# Nanobody mutations at the surface of a SEC-C domain-containing protein

Our target is a SEC-C domain-containing protein from Pseudonocardiaceae: MTLSVFWPPAEHAKLVARWPHLVAEVGATWDEHRQLVERHCALVTRAGHGVNQTPGNVADFEAFLRDNGVRKPSAEDLLAYPDLRTGPAMIPWPPARGATCWCGSGRKYKQCCRPHGLGSLD

Our starting binder is a nanobody: EVQLVESGGGLVQPGGSLTLSCAASGFTFSSFYMAWYRQAPGKKRELVAAINSSGIALYMDSVKGRFTISRDNAKNSVYLQMNSLRAEDTAVYYCARLKVYVIGASSWGQGTLVTVSS

Predicted complex (target, then binder):
Amino acid sequence: MTLSVFWPPAEHAKLVARWPHLVAEVGATWDEHRQLVERHCALVTRAGHGVNQTPGNVADFEAFLRDNGVRKPSAEDLLAYPDLRTGPAMIPWPPARGATCWCGSGRKYKQCCRPHGLGSLD
Amino acid sequence: EVQLVESGGGLVQPGGSLTLSCAASGFTFSSFYMAWYRQAPGKKRELVAAINSSGIALYMDSVKGRFTISRDNAKNSVYLQMNSLRAEDTAVYYCARLKVYVIGASSWGQGTLVTVSS
């Protein structure tokens, strides 16, 4: 079982506005971001591992950075953040095909993120 | 500043075994996912295996059961044990540091050649 962070649309926008250098890691747009996350989760699942997701929050991430003395976050801080925060929300992935997508669009998973991951890697 | 140096390639007969090594420097190795990719002549570079910071591995179907990726965080090294080698495994093998999401490499080594031939 693995834990994968995703940044909800408003939080992704805040993240890249605050730290533009992180664009290479999380995508420049939320559309790019949701595709990166979906493909990552699909690869982990294809390897035979279960996936849980946790939503990122910029205020929470800022607190994590301050507690660790970090002024300019890096890829290393993004990787550490979900594992080191207390009591992260754990959302099973994938959603059922007809269920609401994990990304917060309000669309069904099968017509939203699923084609970018489970449907495209095989 | 990031350096990935592969070694251990060579000529081996079908059915043989080989261990590839990658020495990493210039970043906090223990924090990153690492991977092996390979590129056969005239083909695109493809993911072979990846390993996360906790040692959980994933494998492409073509190598599953034959190859084992491992890491030693104390030595800043990642390894690929290749068993039951086949002619189609002939390629240049590259060590890679992955991005936060394991869909692409952020840094590459220069590669080590593996030739499987009788």
């Amino acid at each position: 079982m693995t834990l994968s962070v995703f940044w909800p649309p408003a939080e992704h926008a805040k993240l890249v506005a605050r730290w533009p250098h992180l664009v290479a890691e999380v995508g420049a747009t939320w559309d790019e971001h949701r595709q990166l996350v979906e493909r990552h989760c699909a690869l982990v699942t294809r390897a035979g591992h279960g996936v849980n997701q946790t939503p990122g929050n910029v205020a929470d991430f800022e607190a994590f950075l301050r507690d660790n003395g970090v002024r300019k976050p890096s890829a290393e801080d993004l990787l550490a953040y979900p594992d080191l925060r207390t009591g992260p929300a754990m959302i099973p992935w994938p959603p059922a095909r007809g269920a609401t997508c994990w990304c917060g669009s309000g669309r069904k998973y099968k017509q939203c993120c699923r084609p970018h991951g489970l449907g495209s890697l095989d | 500043e990031v350096q990935l140096v592969e070694s251990g390639g060579g000529l081996v007969q079908p059915g043989g075994s080989l261990t590839l090594s990658c020495a990493a420097s210039g970043f906090t190795f223990s924090s990153f996912y690492m991977a092996w990719y390979r590129q056969a002549p005239g083909k695109k570079r493809e993911l072979v295996a990846a390993i996360n910071s906790s040692g959980i591995a994933l494998y492409m179907d073509s190598v599953k059961g034959r190859f084992t990726i491992s890491r030693d965080n104390a030595k800043n090294s990642v390894y690929l044990q290749m068993n039951s080698l086949r002619a189609e495994d002939t390629a240049v093998y590259y060590c890679a540091r992955l991005k936060v999401y394991v869909i692409g490499a952020s840094s590459w080594g220069q590669g080590t050649l593996v030739t499987v031939s009788s």

The site is mostly helical. It includes target residues Ala24 to Val26, a stretch from His33 to Ala47, and another from Ala75 to Ala80. Strands contribute Thr2, Ser4 and Val5, and loops add Trp7 and His49. We number each chain sequentially, without an antibody numbering scheme.

The structures and binding effects are all computed, not measured, and may be mistaken. We compare each mutant with the best so far, the working design. At first that is the starting nanobody, which has no reliable modelled placement on the target.

## Y101L

We begin in the binder's CDR3 loop with Y101L, which underperforms in silico. Leucine keeps the position hydrophobic but gives up tyrosine's ring and hydroxyl. Neither version is placed reliably, so we have no contacts to explain the difference. Tyr101 stays.

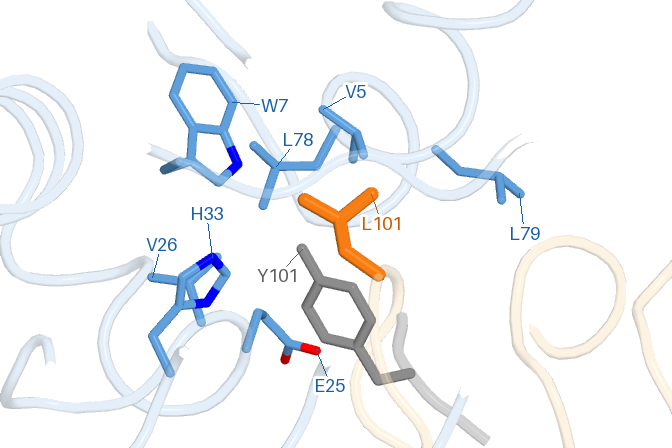
Y101L, with the old side chain in gray, the new one in orange, and target residues including Val5, Trp7 and Val26 in blue. Each close-up shows one of several predicted models, with close polar atoms joined by dashes; the description keeps to bonds found in a majority of the models.

## Y101L+I103V

Pairing that mutation with another in CDR3, as Y101L+I103V, also gives a predicted loss. Valine shortens the side chain at 103 by one carbon. The placement remains uncertain, leaving no structural explanation, and we keep the starting nanobody.

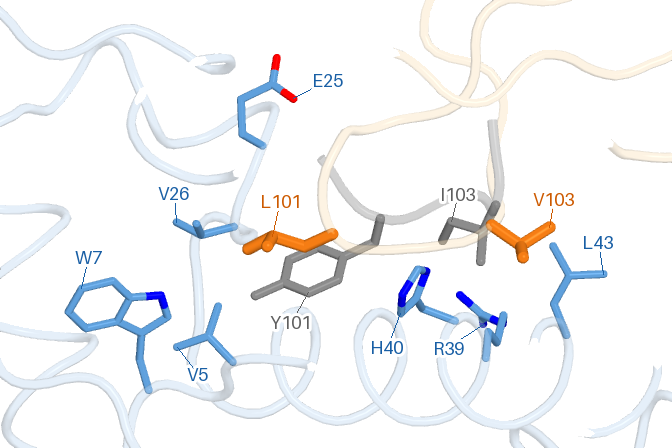
Y101L+I103V, with target residues including Val5, Val26, His40 and Leu43.

## S31L+N52F

S31L+N52F changes CDR1 and CDR2 together, and it outperforms the start in silico by a wide margin. We now have a credible model of the complex. Binder Leu31 rests against target Glu76 and Leu79, while binder Phe52 covers target Val44 and Ala47.

Two small polar side chains have become larger hydrophobic ones, plausibly anchoring the nanobody on two separate helical patches. We cannot divide the credit between them, and both enter the working design.

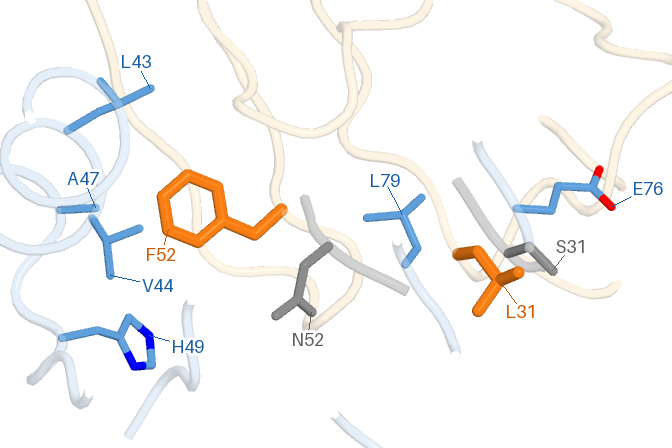
S31L+N52F, with target residues including Val44, Ala47, Glu76 and Leu79.

## V102T

Back in CDR3, V102T makes essentially no predicted difference. Binder Val102 lies against target His40, whereas threonine, similar in shape but more polar, only grazes target Leu36. Valine's contact with His40 therefore seems to be worth little. The working design is unchanged.

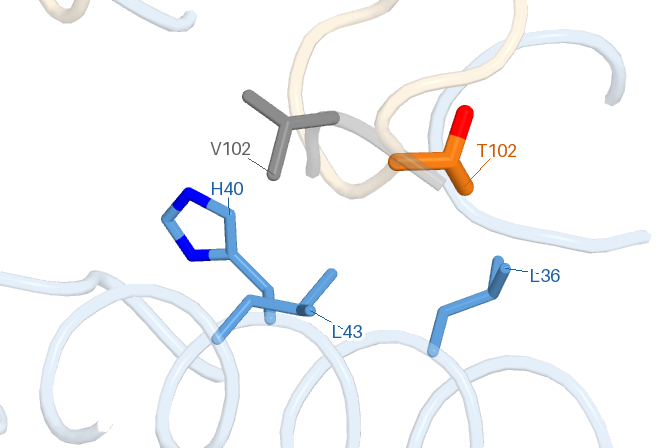
V102T beside target Leu36, His40 and Leu43.

## Y101L

On the current working design, Y101L underperforms in silico, and this time we can inspect the contacts. Binder Tyr101 hydrogen-bonds to the backbone of target Val5 and nestles among Val26, His33, Leu36, Val37 and His40. Leucine keeps the contacts with Leu36, Val37 and His40 but loses the rest, presumably because it is shorter and has no hydroxyl.

Elsewhere, binder Leu31 reaches target Ala80 and binder Tyr33 gains a hydrogen bond to target His40, apparently too little to compensate. We keep the tyrosine.

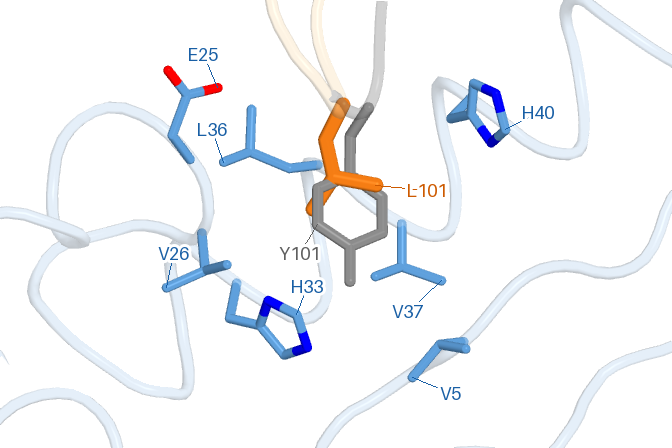
Y101L among target residues including Val5, Val26, His33, Leu36 and His40.

## V100Y

Next door in CDR3, V100Y brings a large predicted loss. Binder Val100 fits against target Glu25, Ala75, Leu78 and Leu79, and its backbone hydrogen-bonds to Glu25. Tyrosine keeps most of this, trades Ala75 for Val26, and adds a hydrogen bond to the Leu78 backbone. Binder Leu58 also picks up target Ala47.

Those contacts alone do not explain the loss. Perhaps the ring is too bulky for a space that suits valine, which we retain.

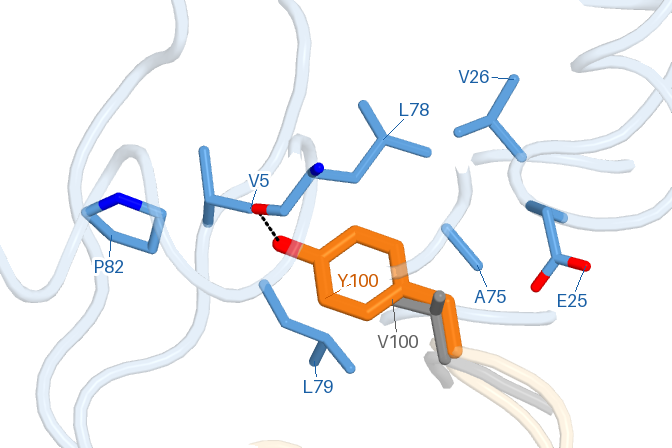
V100Y, with target residues including Glu25, Val26, Ala75, Leu78 and Leu79.

## I56V

The CDR2 mutant I56V comes out about level in silico. Both side chains lean on target His49, so isoleucine's extra carbon appears to matter little. With nothing gained, Ile56 remains.

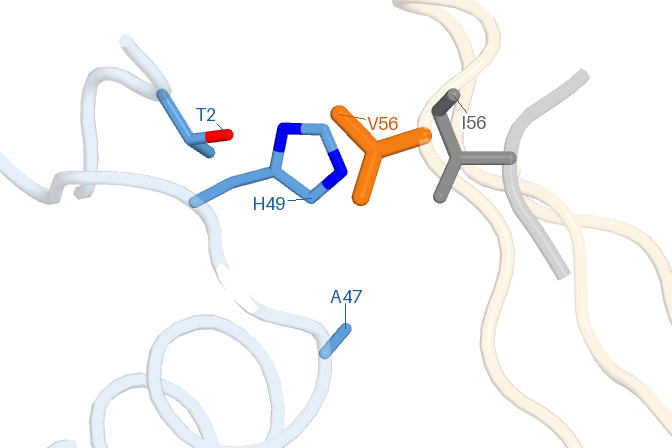
I56V near target Thr2, Ala47 and His49.

## Y101L+G104E

Two CDR3 mutations, Y101L+G104E, together leave the prediction about where it was. Binder Leu101 again loses target Val5, Val26 and His33, and neither glycine nor glutamate at 104 makes a lasting target contact. Binder Tyr33 gains a hydrogen bond to target His40, and binder Leu58 meets target Ala47.

Since Y101L alone underperforms on this background, Glu104 may offset its cost, though the contacts do not establish how. Neither mutation is carried forward.

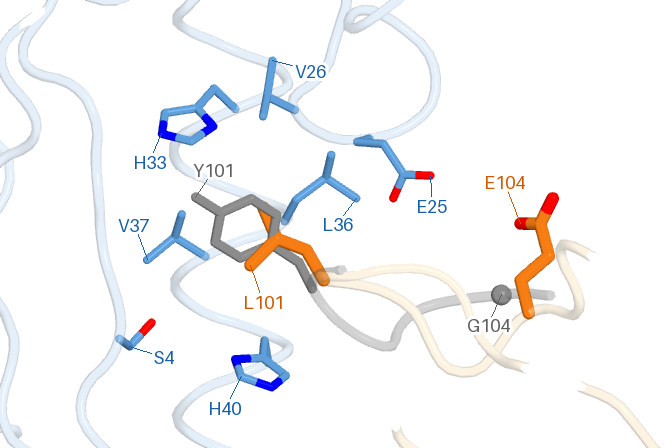
Y101L+G104E, with target residues including Ser4, Val26, His33 and His40.

## V102G

Removing a CDR3 side chain with V102G yields a predicted gain. Where valine pressed against target His40, binder Gly102 now forms a backbone hydrogen bond to it. Glycine allows backbone shapes that valine and threonine, both branched close to the main chain, disfavor, and this may let the loop present itself better to the histidine. Gly102 joins the working design.

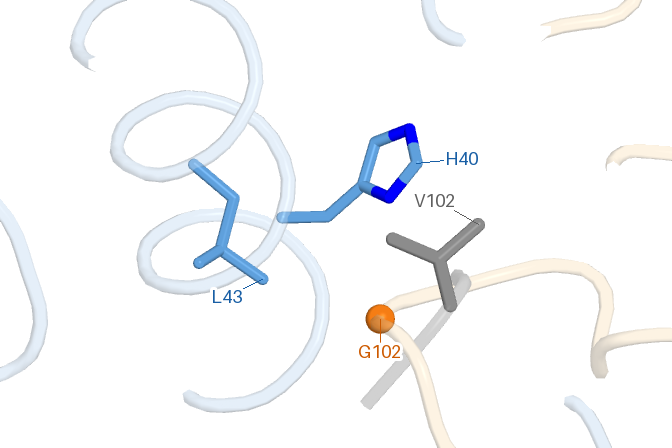
V102G beside target His40 and Leu43.

## T28H

In CDR1, T28H is roughly neutral in silico. Binder Thr28 hydrogen-bonds to target Glu76 through both backbone and side chain. Histidine preserves the backbone bond and replaces the other with packing against the same glutamate. It looks like an even exchange, and we stay with threonine.

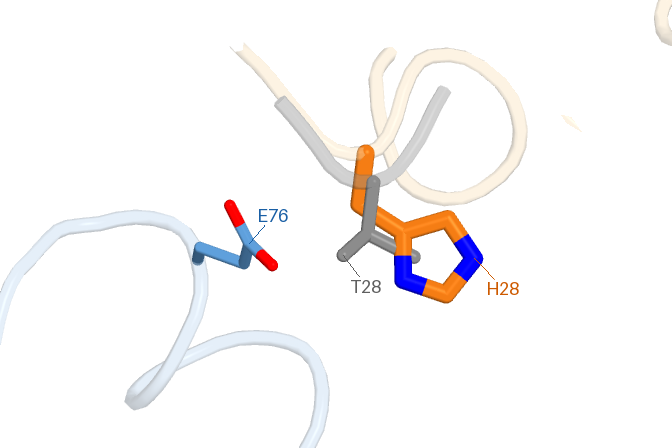
T28H next to target Glu76.

## F52G

F52G removes a side chain in CDR2 and underperforms in silico. The binder's phenyl ring covered target Val44 and Ala47, while glycine holds no consistent contact. The backbone hydrogen bond to target His40 also shifts from binder Gly102 to Tyr101.

This single mutation supports a role for Phe52 itself, probably in burying nonpolar surface on the helix. We keep the ring.

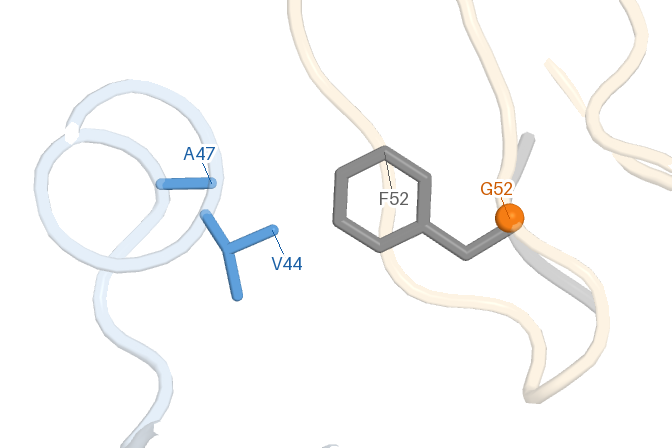
F52G opposite target Val44 and Ala47.

## Y33H

With Y33H in the binder's CDR1, we see a large predicted gain. Both the old tyrosine and the new histidine sit against target His40. The new contact is elsewhere: binder Phe52 now reaches His40 too.

The smaller ring may let the binder settle more snugly around that residue, although so modest a contact change does not fully explain the size of the gain. Binder His33 goes into the working design.

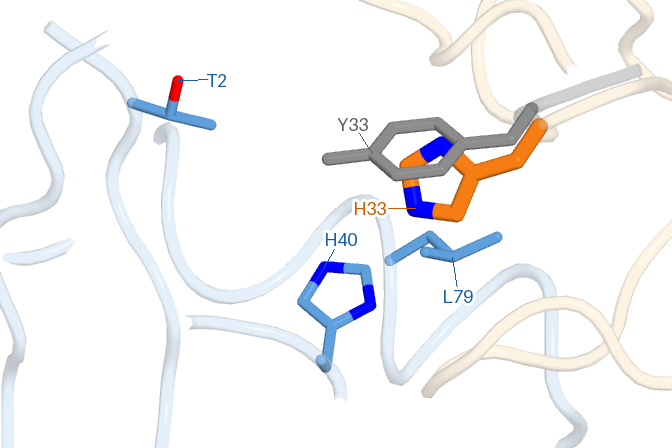
Y33H with target Thr2, His40 and Leu79.

## L31K+F52L

L31K+F52L, spanning CDR1 and CDR2, underperforms heavily in silico. In the working design, binder Leu31 touches target Glu76, Leu79 and Ala80, and binder Phe52 lies across target His40, Leu43 and Val44. The mutant can no longer be placed reliably.

Lysine might seem a partner for Glu76, but it also brings charge to a partly nonpolar patch, while leucine offers less surface than phenylalanine. Either or both could be responsible, and we take neither.

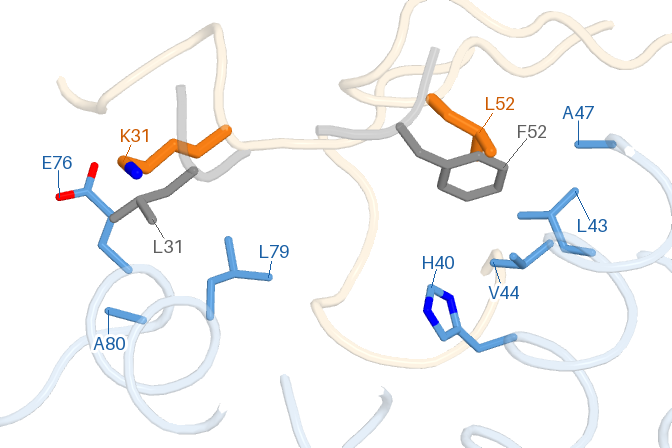
L31K+F52L, with target residues including His40, Val44, Glu76 and Leu79.

## F27Y+Y101N

Combining CDR1 and CDR3 mutations in F27Y+Y101N produces a large predicted loss. Beforehand, binder Phe27 only brushes target Glu76, whereas Tyr101 has its bond to the target's Val5 backbone and its broad packing. Afterwards there is no trustworthy placement to inspect.

Short, polar Asn101 is the likelier cause, given what leucine does there, but this pair does not isolate it. Both mutations are left behind.

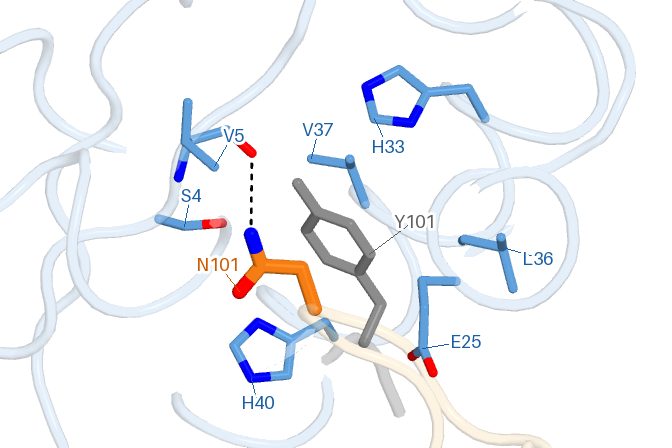
The Y101N mutation, with target residues including Val5, His33, Leu36 and His40.

## V100N

The CDR3 mutant V100N underperforms sharply in silico. The backbone bond to target Glu25 survives, but asparagine packs only against Leu79, giving up valine's packing with Glu25, Ala75 and Leu78. Binder Phe52 and Ile103 also lose target Leu43.

A polar amide probably suits this largely hydrophobic spot poorly, and the disturbance seems to spread across the interface. Val100 stays.

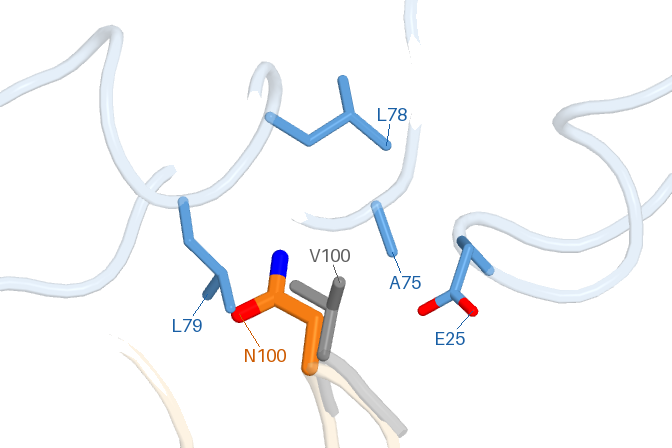
V100N among target Glu25, Ala75, Leu78 and Leu79.

## A57M+V100H

For A57M+V100H, in CDR2 and CDR3, the result is a large predicted loss. Binder residue 57 merely skims target Ala47 in either form. His100 keeps the backbone bond to target Glu25 and contacts with Leu78 and Leu79, but no longer packs against Glu25 or Ala75. Binder Leu31 loses target Ala80, and binder Phe52 and Ile103 lose target Leu43.

The other mutants at 100 make histidine the main suspect, though Met57 may contribute. We adopt neither.

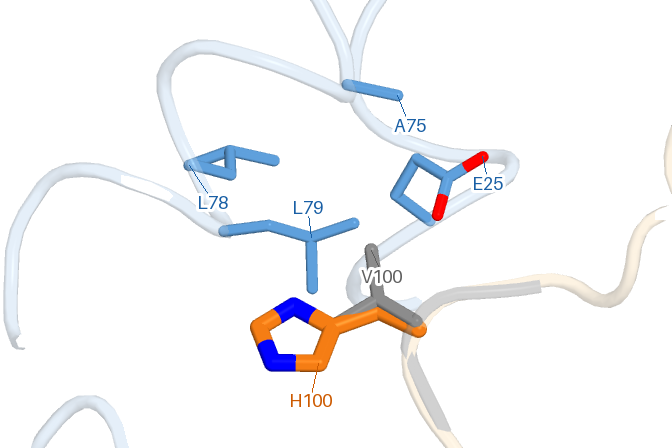
The V100H mutation beside target Glu25, Ala75, Leu78 and Leu79.

## K99E

Reversing a CDR3 charge with K99E gives a predicted loss. Binder Lys99 makes only glancing contact with target Ala24 and Glu25, and glutamate only with Glu25. So little packing changes that repulsion between the two glutamates is a plausible explanation. We retain Lys99.

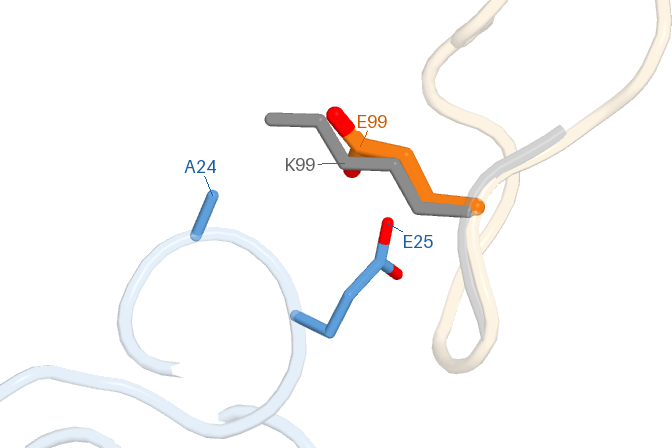
K99E near target Ala24 and Glu25.

## What this target wants from a binder

The best design in the series is S31L+Y33H+N52F+V102G. It far outperforms the start in silico and has a confidently predicted interface.

Here is its sequence: EVQLVESGGGLVQPGGSLTLSCAASGFTFSLFHMAWYRQAPGKKRELVAAIFSSGIALYMDSVKGRFTISRDNAKNSVYLQMNSLRAEDTAVYYCARLKVYGIGASSWGQGTLVTVSS

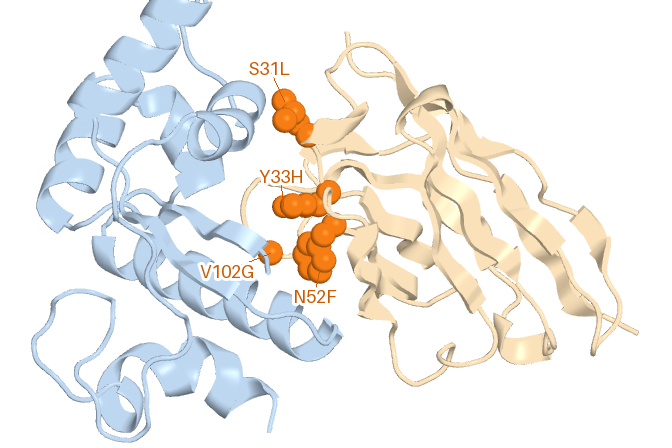
The whole final complex, with the target in pale blue, the binder in pale orange, and side chains that differ from the start as orange spheres.

In the binder's CDR3, the predictions favor compact, hydrophobic Val100 against target Ala75, Leu78 and Leu79. Beside it they favor Tyr101, which combines broad packing with a hydrogen bond to the target's Val5 backbone, and Gly102, which offers its own backbone to target His40.

In CDR1 and CDR2, they favor hydrophobic Leu31 by target Leu79 together with aromatic Phe52 over target His40, Leu43 and Val44. At binder position 33, also facing His40, histidine does much better than tyrosine. Binder Thr28, Phe32, Ile56, Leu58 and Ile103 complete the interface, with histidine tolerated at 28 and valine at 56.

The predictions argue against bulky or polar residues at binder position 100, removing the ring at 52, and a negative charge at 99 near target Glu25. They also disfavor replacing Tyr101, a change that breaks even only when leucine is accompanied by G104E. Overall, fit appears to matter more to predicted binding than simply adding contacts.